The binder covers a patch around the active site of bacterial thioredoxin, where a tryptophan and two isoleucines offer nonpolar surface, loops expose their backbone, and charged side chains lie to one side. Every structure and effect on binding here is computed, and however plausible, none has been measured.

Target sequence: MVQVVSQENFADSIASGLVLIDFFAEWCGPCKMLTPVLEALAAELPHVTILKVDIDSSPRPAEQYSVSSIPTLILFKDGKEVERSVGLKDKDSLIKLISKHQ

Starting nanobody, the first lead: QVQLVESGGGLVQAGGSLRLSCAASGRTSNLVRMGWFRQAPGKERDIVAAIKWSDGSTYYADSVKGRFTISRDNAKNTVYLQMNSLKPEDTAVYYCNAPSDNPSRNAQTFSWGQGTQVTVSS

The predicted pose of the binder on its target:
């Protein structure tokens, strides 16, 4: 199950390795549709850490990375943003995006 | 689209108070939360406070906790920001936002007001 990261833990969570962050809100329809895609992605790519950030309870990371719509996925490599994907996407599209940075 | 209009800004001496209003009109059926943000000259826009419409739960930036209070009036589709004990560093343009009615089913965007200036003199 893909874990939700608090505002306080965000910086540590992206600090090392390949980390995909899903910025979401509980009231966001397309964000809910993305959840099963992320669960499947996590099962297929065990070397990628996949985490979620709730913009209502943890708004500062979303502001820091200029997230202007949700869902937004940001791929971090060792704490640096290397890719971003705005909106609902299918698994194969996300695998392609992530594979650029293995 | 929801239309957002901020008001209540102005010039105030340090230690003073102001009350900001953000009135929503137009397509208001999707007001699930509203937020206040601010942008000082030369700085990035930063979250100040937010309130969920459903349960009234709130968020405050650490820099304003204990001084600012966000509240809502559901009948008027309006959110307020009561700002007490104002400091010169609170000087900024204050914006509100709310989820927009986005025609795309792939993403949710936000509507923003035009902002209201708050200036705190020492």
């Amino acid at each position: 199950m893909v874990q939700v990261v608090s505002q306080e833990n965000f910086a540590d969570s992206i600090a090392s390795g390949l980390v995909l962050i899903d910025f979401f809100a509980e009231w966001c329809g397309p964000c809910k549709m993305l959840t099963p895609v992320l669960e499947a992605l996590a099962a297929e790519l065990p070397h990628v850490t996949i985490l979620k950030v709730d913009i209502d309870s943890s708004p500062r990371p979303a502001e820091q990375y200029s997230v202007s719509s949700i869902p937004t996925l940001i791929l971090f490599k060792d704490g640096k943003e290397v890719e971003r994907s705005v909106g609902l996407k299918d698994k194969d599209s996300l695998i392609k995006l992530i594979s650029k940075h293995q | 689209q929801v239309q957002l209009v901020e008001s209540g800004g102005g010039l105030v001496q340090a230690g003073g108070s102001l009350r900001l209003s953000c009135a929503a009109s137009g397509r208001t059926s999707n007001l699930v939360r509203m937020g206040w943000f601010r942008q000082a000259p030369g700085k990035e826009r930063d979250i100040v406070a937010a309130i969920k419409w459903s349960d009234g739960s709130t968020y405050y930036a650490d820099s304003v906790k204990g001084r600012f209070t966000i509240s809502r009036d559901n009948a008027k589709n309006t959110v307020y920001l009561q700002m007490n004990s104002l400091k010169p560093e609170d000087t900024a343009v204050y914006y509100c936002n709310a989820p927009s009615d986005n025609p795309s089913r792939n993403a949710q965007t936000f509507s923003w007001g035009q902002g209201t200036q708050v200036t705190v003199s020492s």

Residues are numbered sequentially along each chain, not by an antibody scheme. All changes are made in the binder, and each variant is compared with the current lead, the best design up to that point.

## Variant 1

The binder's Val32, in CDR1, rests against the target's Trp27, while Asn106, in CDR3, forms a backbone hydrogen bond with the target's Leu88. Do threonine in place of Val32 and aspartate in place of Asn106 bring about stronger predicted binding?

Prediction: No, binding roughly matches the current lead, which stays. Both contacts survive, and Asp106 also leans on Leu88. Each new side chain resembles the old in shape, which may explain the tolerance.

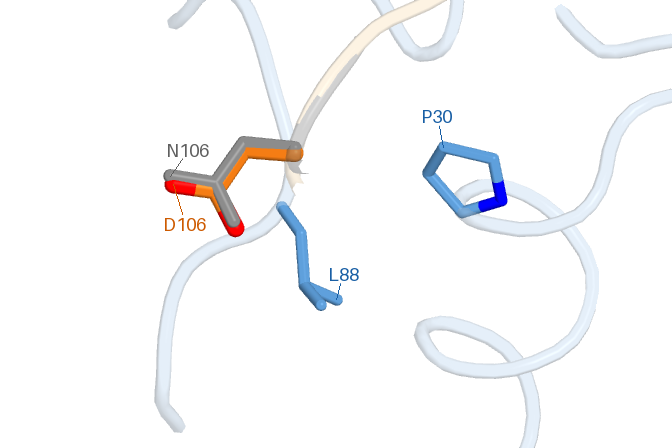
Aspartate in place of Asn106 near the target's Pro30 and Leu88, with the old side chain gray, the new one orange and target residues blue. Each close-up shows one of several predicted models, with close polar atoms joined by dashes; the description keeps to bonds found in a majority of the models.

## Variant 2

Gln108, in CDR3, lies against the target's Trp27 and Ile70 and bonds to the Ile70 backbone. Will leucine in place of Gln108 let the binder engage the target more strongly in the model?

Prediction: No, less strongly, so the change is dropped. Leucine keeps the backbone bond and touches Trp27 and Cys28. Some contacts form elsewhere, but the binder's framework loses those with the target's Pro59, Arg60 and Glu63, perhaps outweighing the gains.

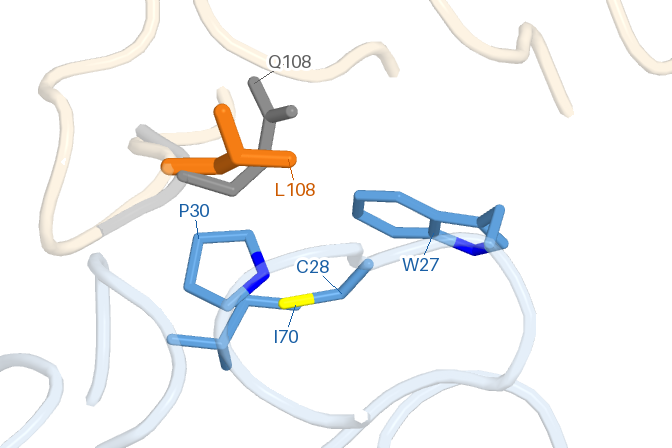
Leucine in place of Gln108, with the target's Trp27, Cys28, Pro30 and Ile70.

## Variant 3

Ala107, in CDR3, grazes the target's Pro30, Ile70, Pro71 and Gly87. How would modelled binding shift if the binder took on glycine in place of Ala107?

Prediction: It would likely weaken, so alanine stays. Glycine brushes only Ile70 and Gly87, and contacts with the target's Gln7 and Glu63 disappear. Removing the methyl group may leave a gap and loosen the loop.

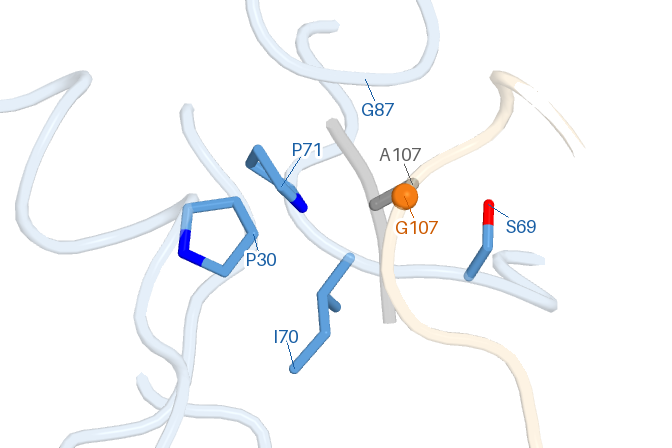
Glycine in place of Ala107, with the target's Pro30, Ile70, Pro71 and Gly87.

## Variant 4

Lys52, in CDR2, sits against the target's Asp56. Is glutamine in place of Lys52 likely to strengthen binding?

Prediction: No, it is probably neutral, and lysine remains. Glutamine finds no lasting partner, while the framework trades contacts, with the binder's Phe37 now reaching Asp56. The lysine's charge appears dispensable.

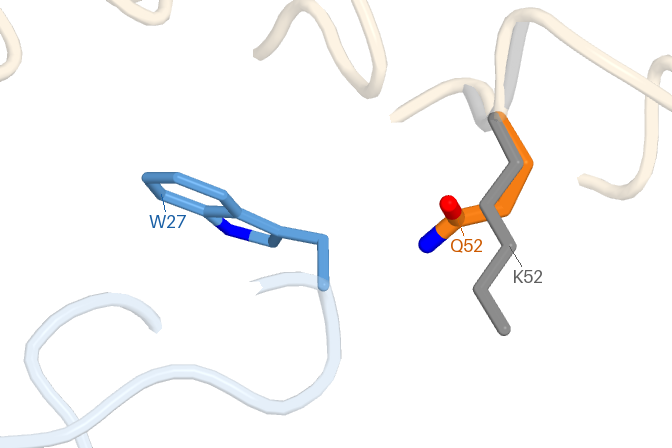
Glutamine in place of Lys52 near the target's Trp27, with the old binder laid onto the new pose.

## Variant 5

Arg33, in CDR1, lies along the target's Trp27 and forms a salt bridge with its Asp56. With tyrosine in place of Arg33, is the binder predicted to be worse than the current lead?

Prediction: Yes, it binds far worse, and the change is discarded. The variant cannot be placed reliably on the target. A plausible reason is that tyrosine has no positive charge to pair with Asp56.

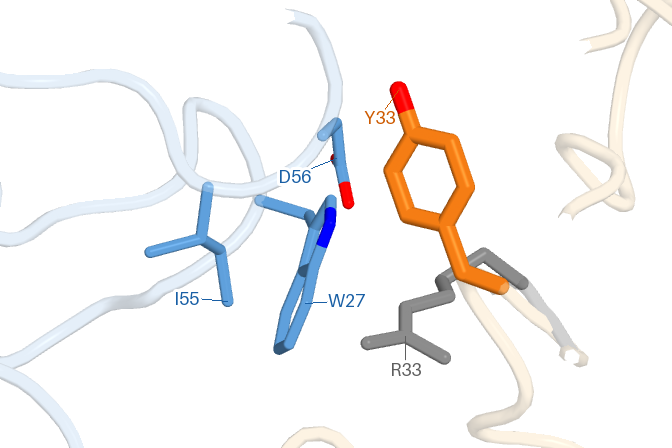
Tyrosine in place of Arg33, laid onto the earlier design's pose, with the target's Trp27, Ile55 and Asp56.

## Variant 6

Thr109, in CDR3, touches the target's Ser69. What is the expected affinity change with tyrosine in place of Thr109?

Prediction: None to speak of, so the current lead stands. Tyrosine touches the same serine and gains no partner, suggesting that its ring has room but little to do.

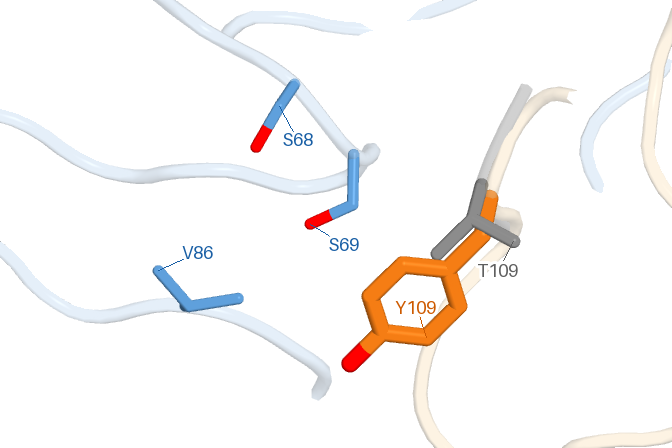
Tyrosine in place of Thr109, with the target's Ser68, Ser69 and Val86.

## Variant 7

In CDR3, Pro99 rests on the target's Trp27, and Thr109 on its Ser69. Do tryptophan in place of Pro99 and valine in place of Thr109 bring about stronger predicted binding?

Prediction: Yes, stronger binding results, and this variant becomes the current lead. The binder shifts, setting Trp99 against the target's Ala25, Ile55 and Ile70, while Val109 only skims Ser68 and Ser69. The binder's Glu44 takes over from Asp46 in a salt bridge to the target's Arg60. The large ring plausibly buries more nonpolar surface, but neither change is tested alone, so the credit belongs to the pair.

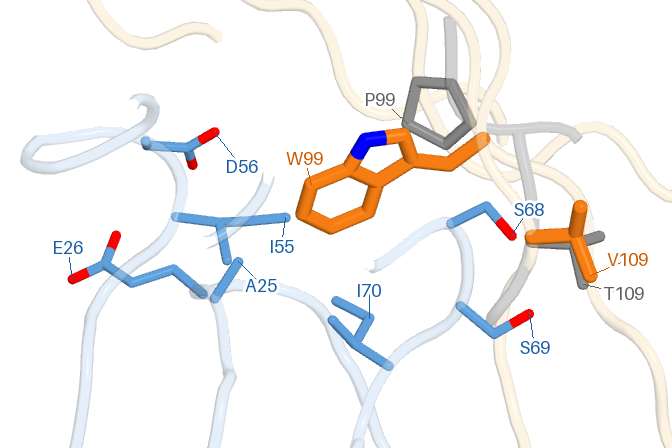
Tryptophan in place of Pro99 and valine in place of Thr109, with the target's Ala25, Ile55, Ser68, Ser69 and Ile70.

## Variant 8

Phe110, in CDR3, now nestles among the target's Ile55, Val67, Ser68 and Ser69, with a backbone bond to Ser68. Will tyrosine in place of Phe110 let the binder engage the target more strongly in the model?

Prediction: No, far less strongly, so phenylalanine stays. Tyrosine keeps most contacts and adds a hydrogen bond to the Val67 backbone. The contacts do not explain so large a loss, though burying a polar hydroxyl may be costly.

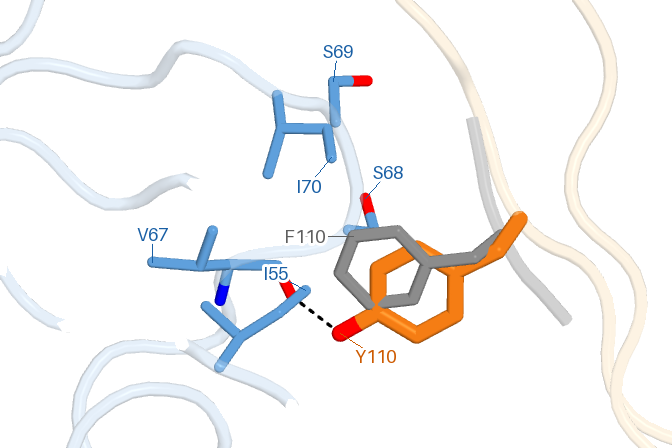
Tyrosine in place of Phe110, with the target's Ile55, Val67, Ser68 and Ser69.

## Variant 9

Arg105, in CDR3, makes glancing contact with the target's Val86, Gly87 and Leu88. How would modelled binding shift if the binder took on lysine in place of Arg105?

Prediction: It would probably not shift, and arginine is retained. Lysine keeps the charge and the same faint contacts, so little here seems to depend on arginine itself.

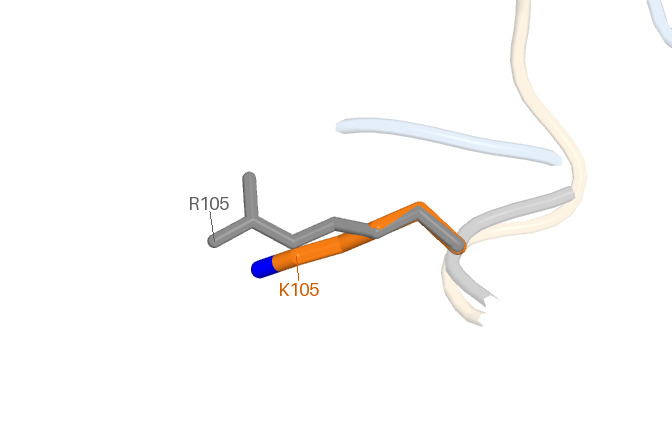
Lysine in place of Arg105, with no target residue close enough to be drawn.

## Variant 10

Ile51, in CDR2, just reaches the target's Trp27. Is leucine in place of Ile51 likely to strengthen binding?

Prediction: No, it is probably neutral, and the current lead stands. Leucine meets Trp27 just as lightly, and the binder's Val109 settles against the target's Ser69. Exchanging similar side chains at the fringe apparently matters little.

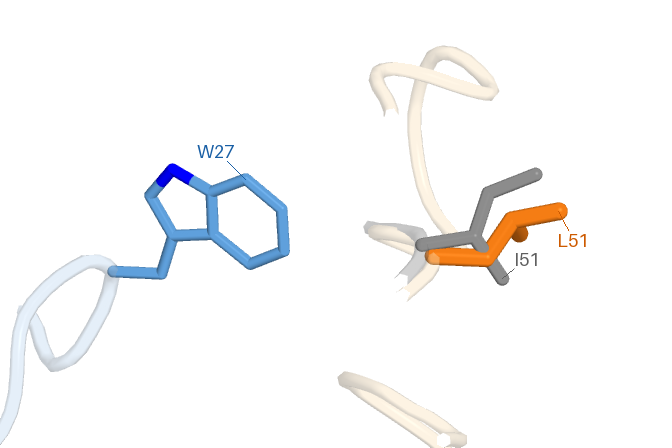
Leucine in place of Ile51, with the target's Trp27.

## Variant 11

Ser57, in CDR2, brushes the target's Trp27, and Phe110 contacts its Ile55 and the stretch from Val67 to Ser69. With arginine in place of Ser57 and asparagine in place of Phe110, is the binder predicted to be worse?

Prediction: Yes, it binds far worse, and both changes are dropped. Arg57 finds no stable contact, and Asn110 holds only Ser68, backbone bond included. A polar amide may suit this partly nonpolar site poorly, but the arginine could also be responsible.

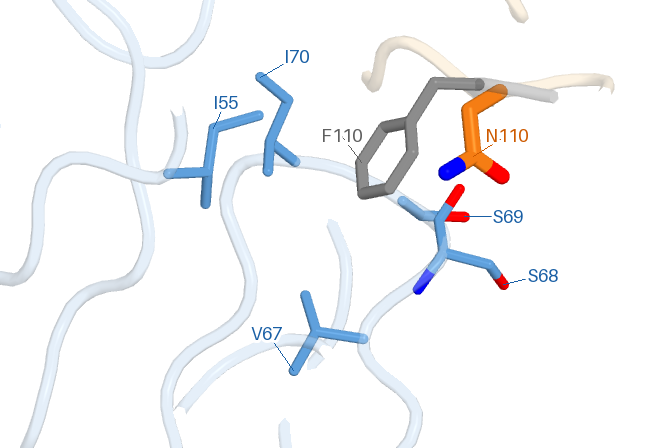
Asparagine in place of Phe110, with the target's Ile55, Val67, Ser68 and Ser69.

## Variant 12

Phe110 again starts against the target's Ile55, Val67, Ser68 and Ser69. What is the expected affinity change with leucine in place of Phe110?

Prediction: None to speak of, so phenylalanine remains. Leucine holds only Ser68, just as asparagine does, so those lost contacts alone are unlikely to explain the previous result. Nonpolar character may matter more here than an aromatic ring.

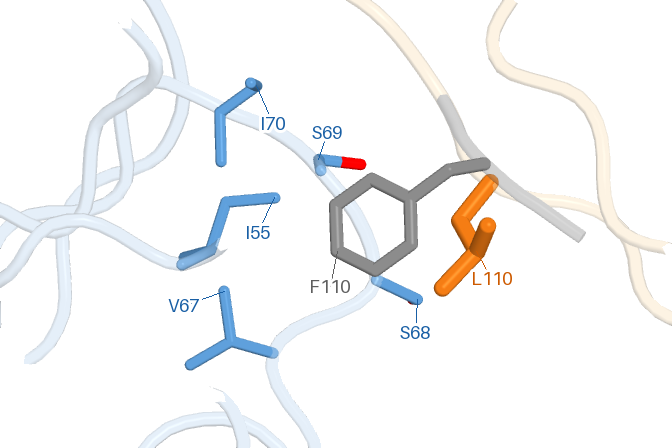
Leucine in place of Phe110, with the target's Ile55, Val67, Ser68 and Ser69.

## Variant 13

In the current lead, Gln108 touches the target's Cys28 and bonds to its Ile70 backbone. Does leucine in place of Gln108 bring about stronger predicted binding in this setting?

Prediction: Yes, stronger binding results, making this the current lead. Leucine keeps the backbone bond and fits against Trp27, Cys28 and Ile70. The binder's Trp99 also reaches Trp27, and its Arg45 and Asp46 engage the target's Arg60, though some contacts elsewhere lapse. The same change weakens predicted binding in the starting design, so its value seems to depend on the pose that comes with Trp99 and Val109.

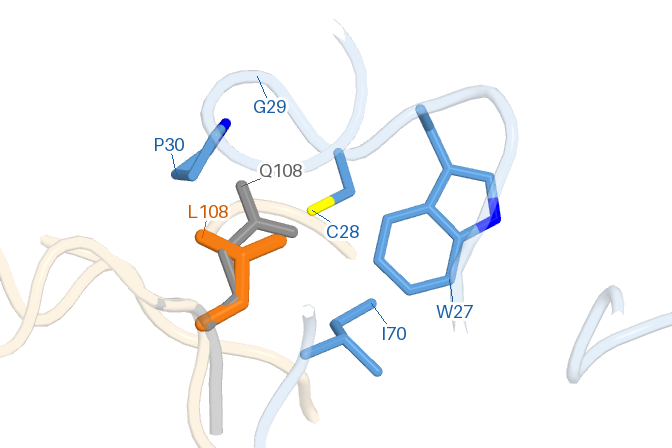
Leucine in place of Gln108, with the target's Trp27, Cys28, Pro30 and Ile70.

## Variant 14

Leu108 sits among the target's Trp27, Cys28 and Ile70. Will arginine in place of Leu108 let the binder engage the target more strongly in the model?

Prediction: No, far less strongly, so leucine stays. No dependable binding arrangement emerges. A long, charged side chain probably fits badly in this nonpolar niche.

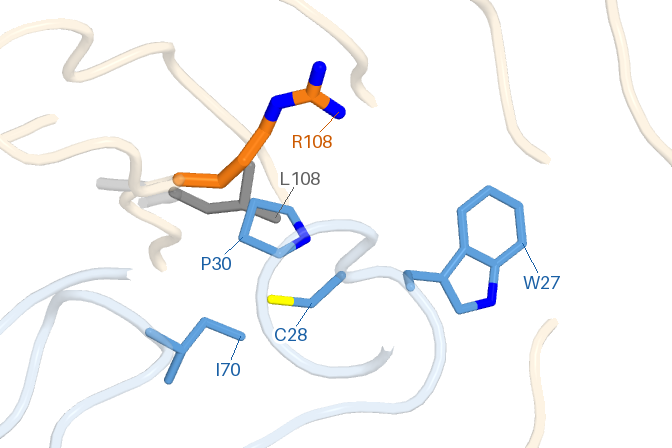
Arginine in place of Leu108, with the target's Trp27, Cys28, Pro30 and Ile70.

## Variant 15

In CDR1, Asn30 has no regular contact with the target, whereas Arg33 meets its Trp27 and Asp56. How would modelled binding shift with leucine in place of Asn30 and histidine in place of Arg33?

Prediction: It would likely weaken sharply, and neither change is kept. The binder's placement becomes uncertain. Losing the salt bridge is a possible cause, though this variant cannot separate the two changes.

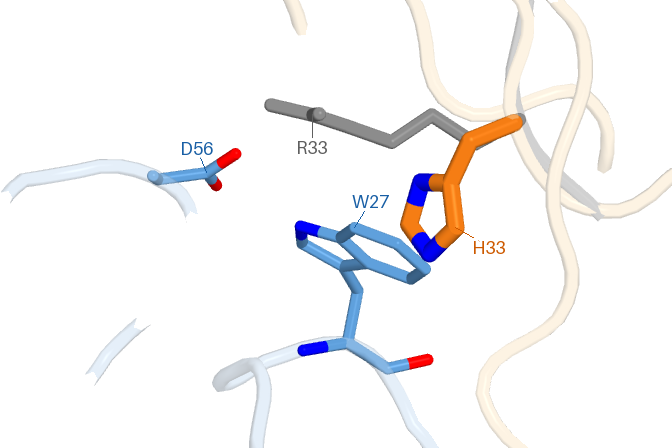
Histidine in place of Arg33, laid onto the earlier design's pose, with the target's Trp27 and Asp56.

## Variant 16

Arg33 lies against the target's Trp27 and pairs with its Asp56. Is histidine in place of Arg33, on its own, likely to strengthen binding?

Prediction: No, it probably weakens it greatly, so arginine stays. Histidine touches Trp27 and hydrogen-bonds to it, but the Asp56 salt bridge is gone, as are links from the binder's Arg45 to the target's Arg60 and Glu63. Shorter and mostly uncharged, histidine seems unable to replace the ion pair.

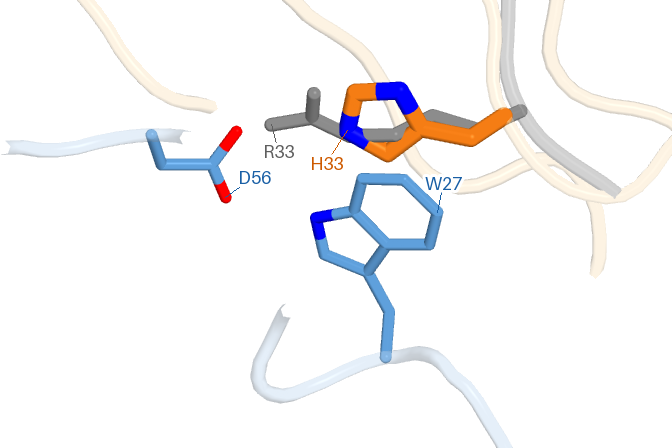
Histidine in place of Arg33, with the target's Trp27 and Asp56.

## Variant 17

Arg33 contacts the target's Trp27 and Asp56, while Asn106 leans on its Leu88 and bonds to that backbone. With histidine in place of Arg33 and glycine in place of Asn106, is the binder predicted to be worse?

Prediction: Yes, it binds far worse, and both changes are set aside. The model gives no trustworthy complex. Histidine alone already causes a large predicted loss, so the glycine's effect is unknown.

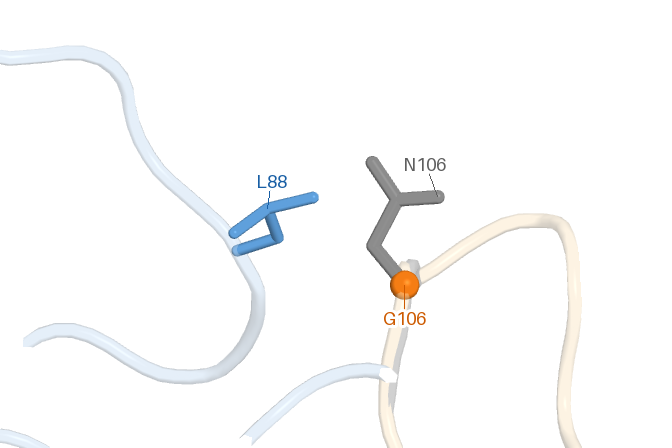
Glycine in place of Asn106, with the target's Leu88.

## Variant 18

Val32 now only skims the target's Trp27. What is the expected affinity change with glycine in place of Val32?

Prediction: A large decrease, so valine stays. Glycine still skims Trp27, but the binder's Glu44 and Arg45 lose their hold on the target's Arg60. The local contacts do not explain this. Since threonine is tolerated in the starting design, a branched side chain may steady CDR1 beside Arg33.

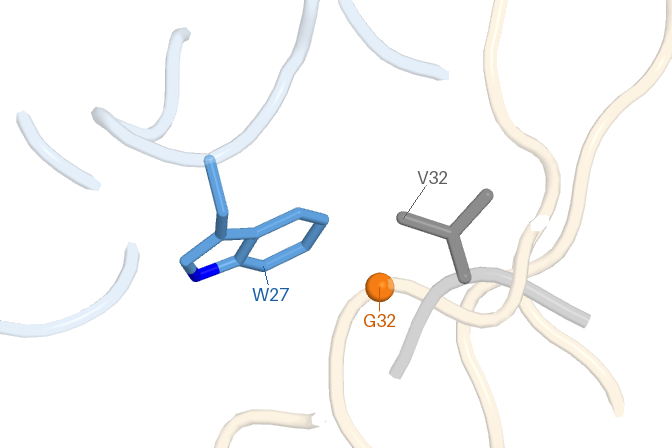
Glycine in place of Val32, with the target's Trp27.

## The final design

Variant 13 is the best overall, carrying tryptophan in place of Pro99, leucine in place of Gln108 and valine in place of Thr109. It is predicted to bind far better than the starting nanobody, with moderate confidence in the modelled interface.

Final sequence: QVQLVESGGGLVQAGGSLRLSCAASGRTSNLVRMGWFRQAPGKERDIVAAIKWSDGSTYYADSVKGRFTISRDNAKNTVYLQMNSLKPEDTAVYYCNAWSDNPSRNALVFSWGQGTQVTVSS

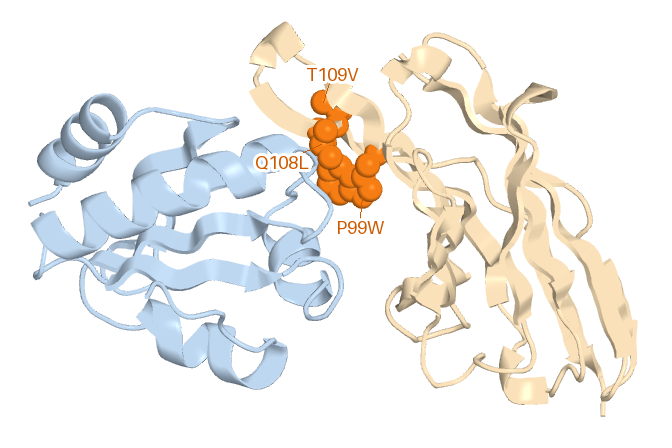
The final complex, with the target pale blue, the binder pale orange and the side chains that differ from the start as orange spheres.

## What this target wants

The predictions favor arginine at binder position 33, lying against the target's Trp27 and pairing with its Asp56. They also favor nonpolar side chains in CDR3: tryptophan at 99, introduced together with valine at 109, over the target's Trp27, Ile55 and Ile70; leucine at 108 once that pair is present; and phenylalanine or leucine at 110.

Around this core, the backbone of binder residues 106, 108 and 110 bonds to the target's Leu88, Ile70 and Ser68, respectively. The framework's Glu44, Arg45 and Asp46 complement the target's Arg60 and Glu63, though no variant changes them directly.

Conservative changes at binder positions 51, 52 and 105 make little predicted difference. The predictions argue against tyrosine or histidine at 33, arginine at 108, tyrosine and possibly asparagine at 110, and glycine at 32 or 107, even though those last two positions touch the target only lightly.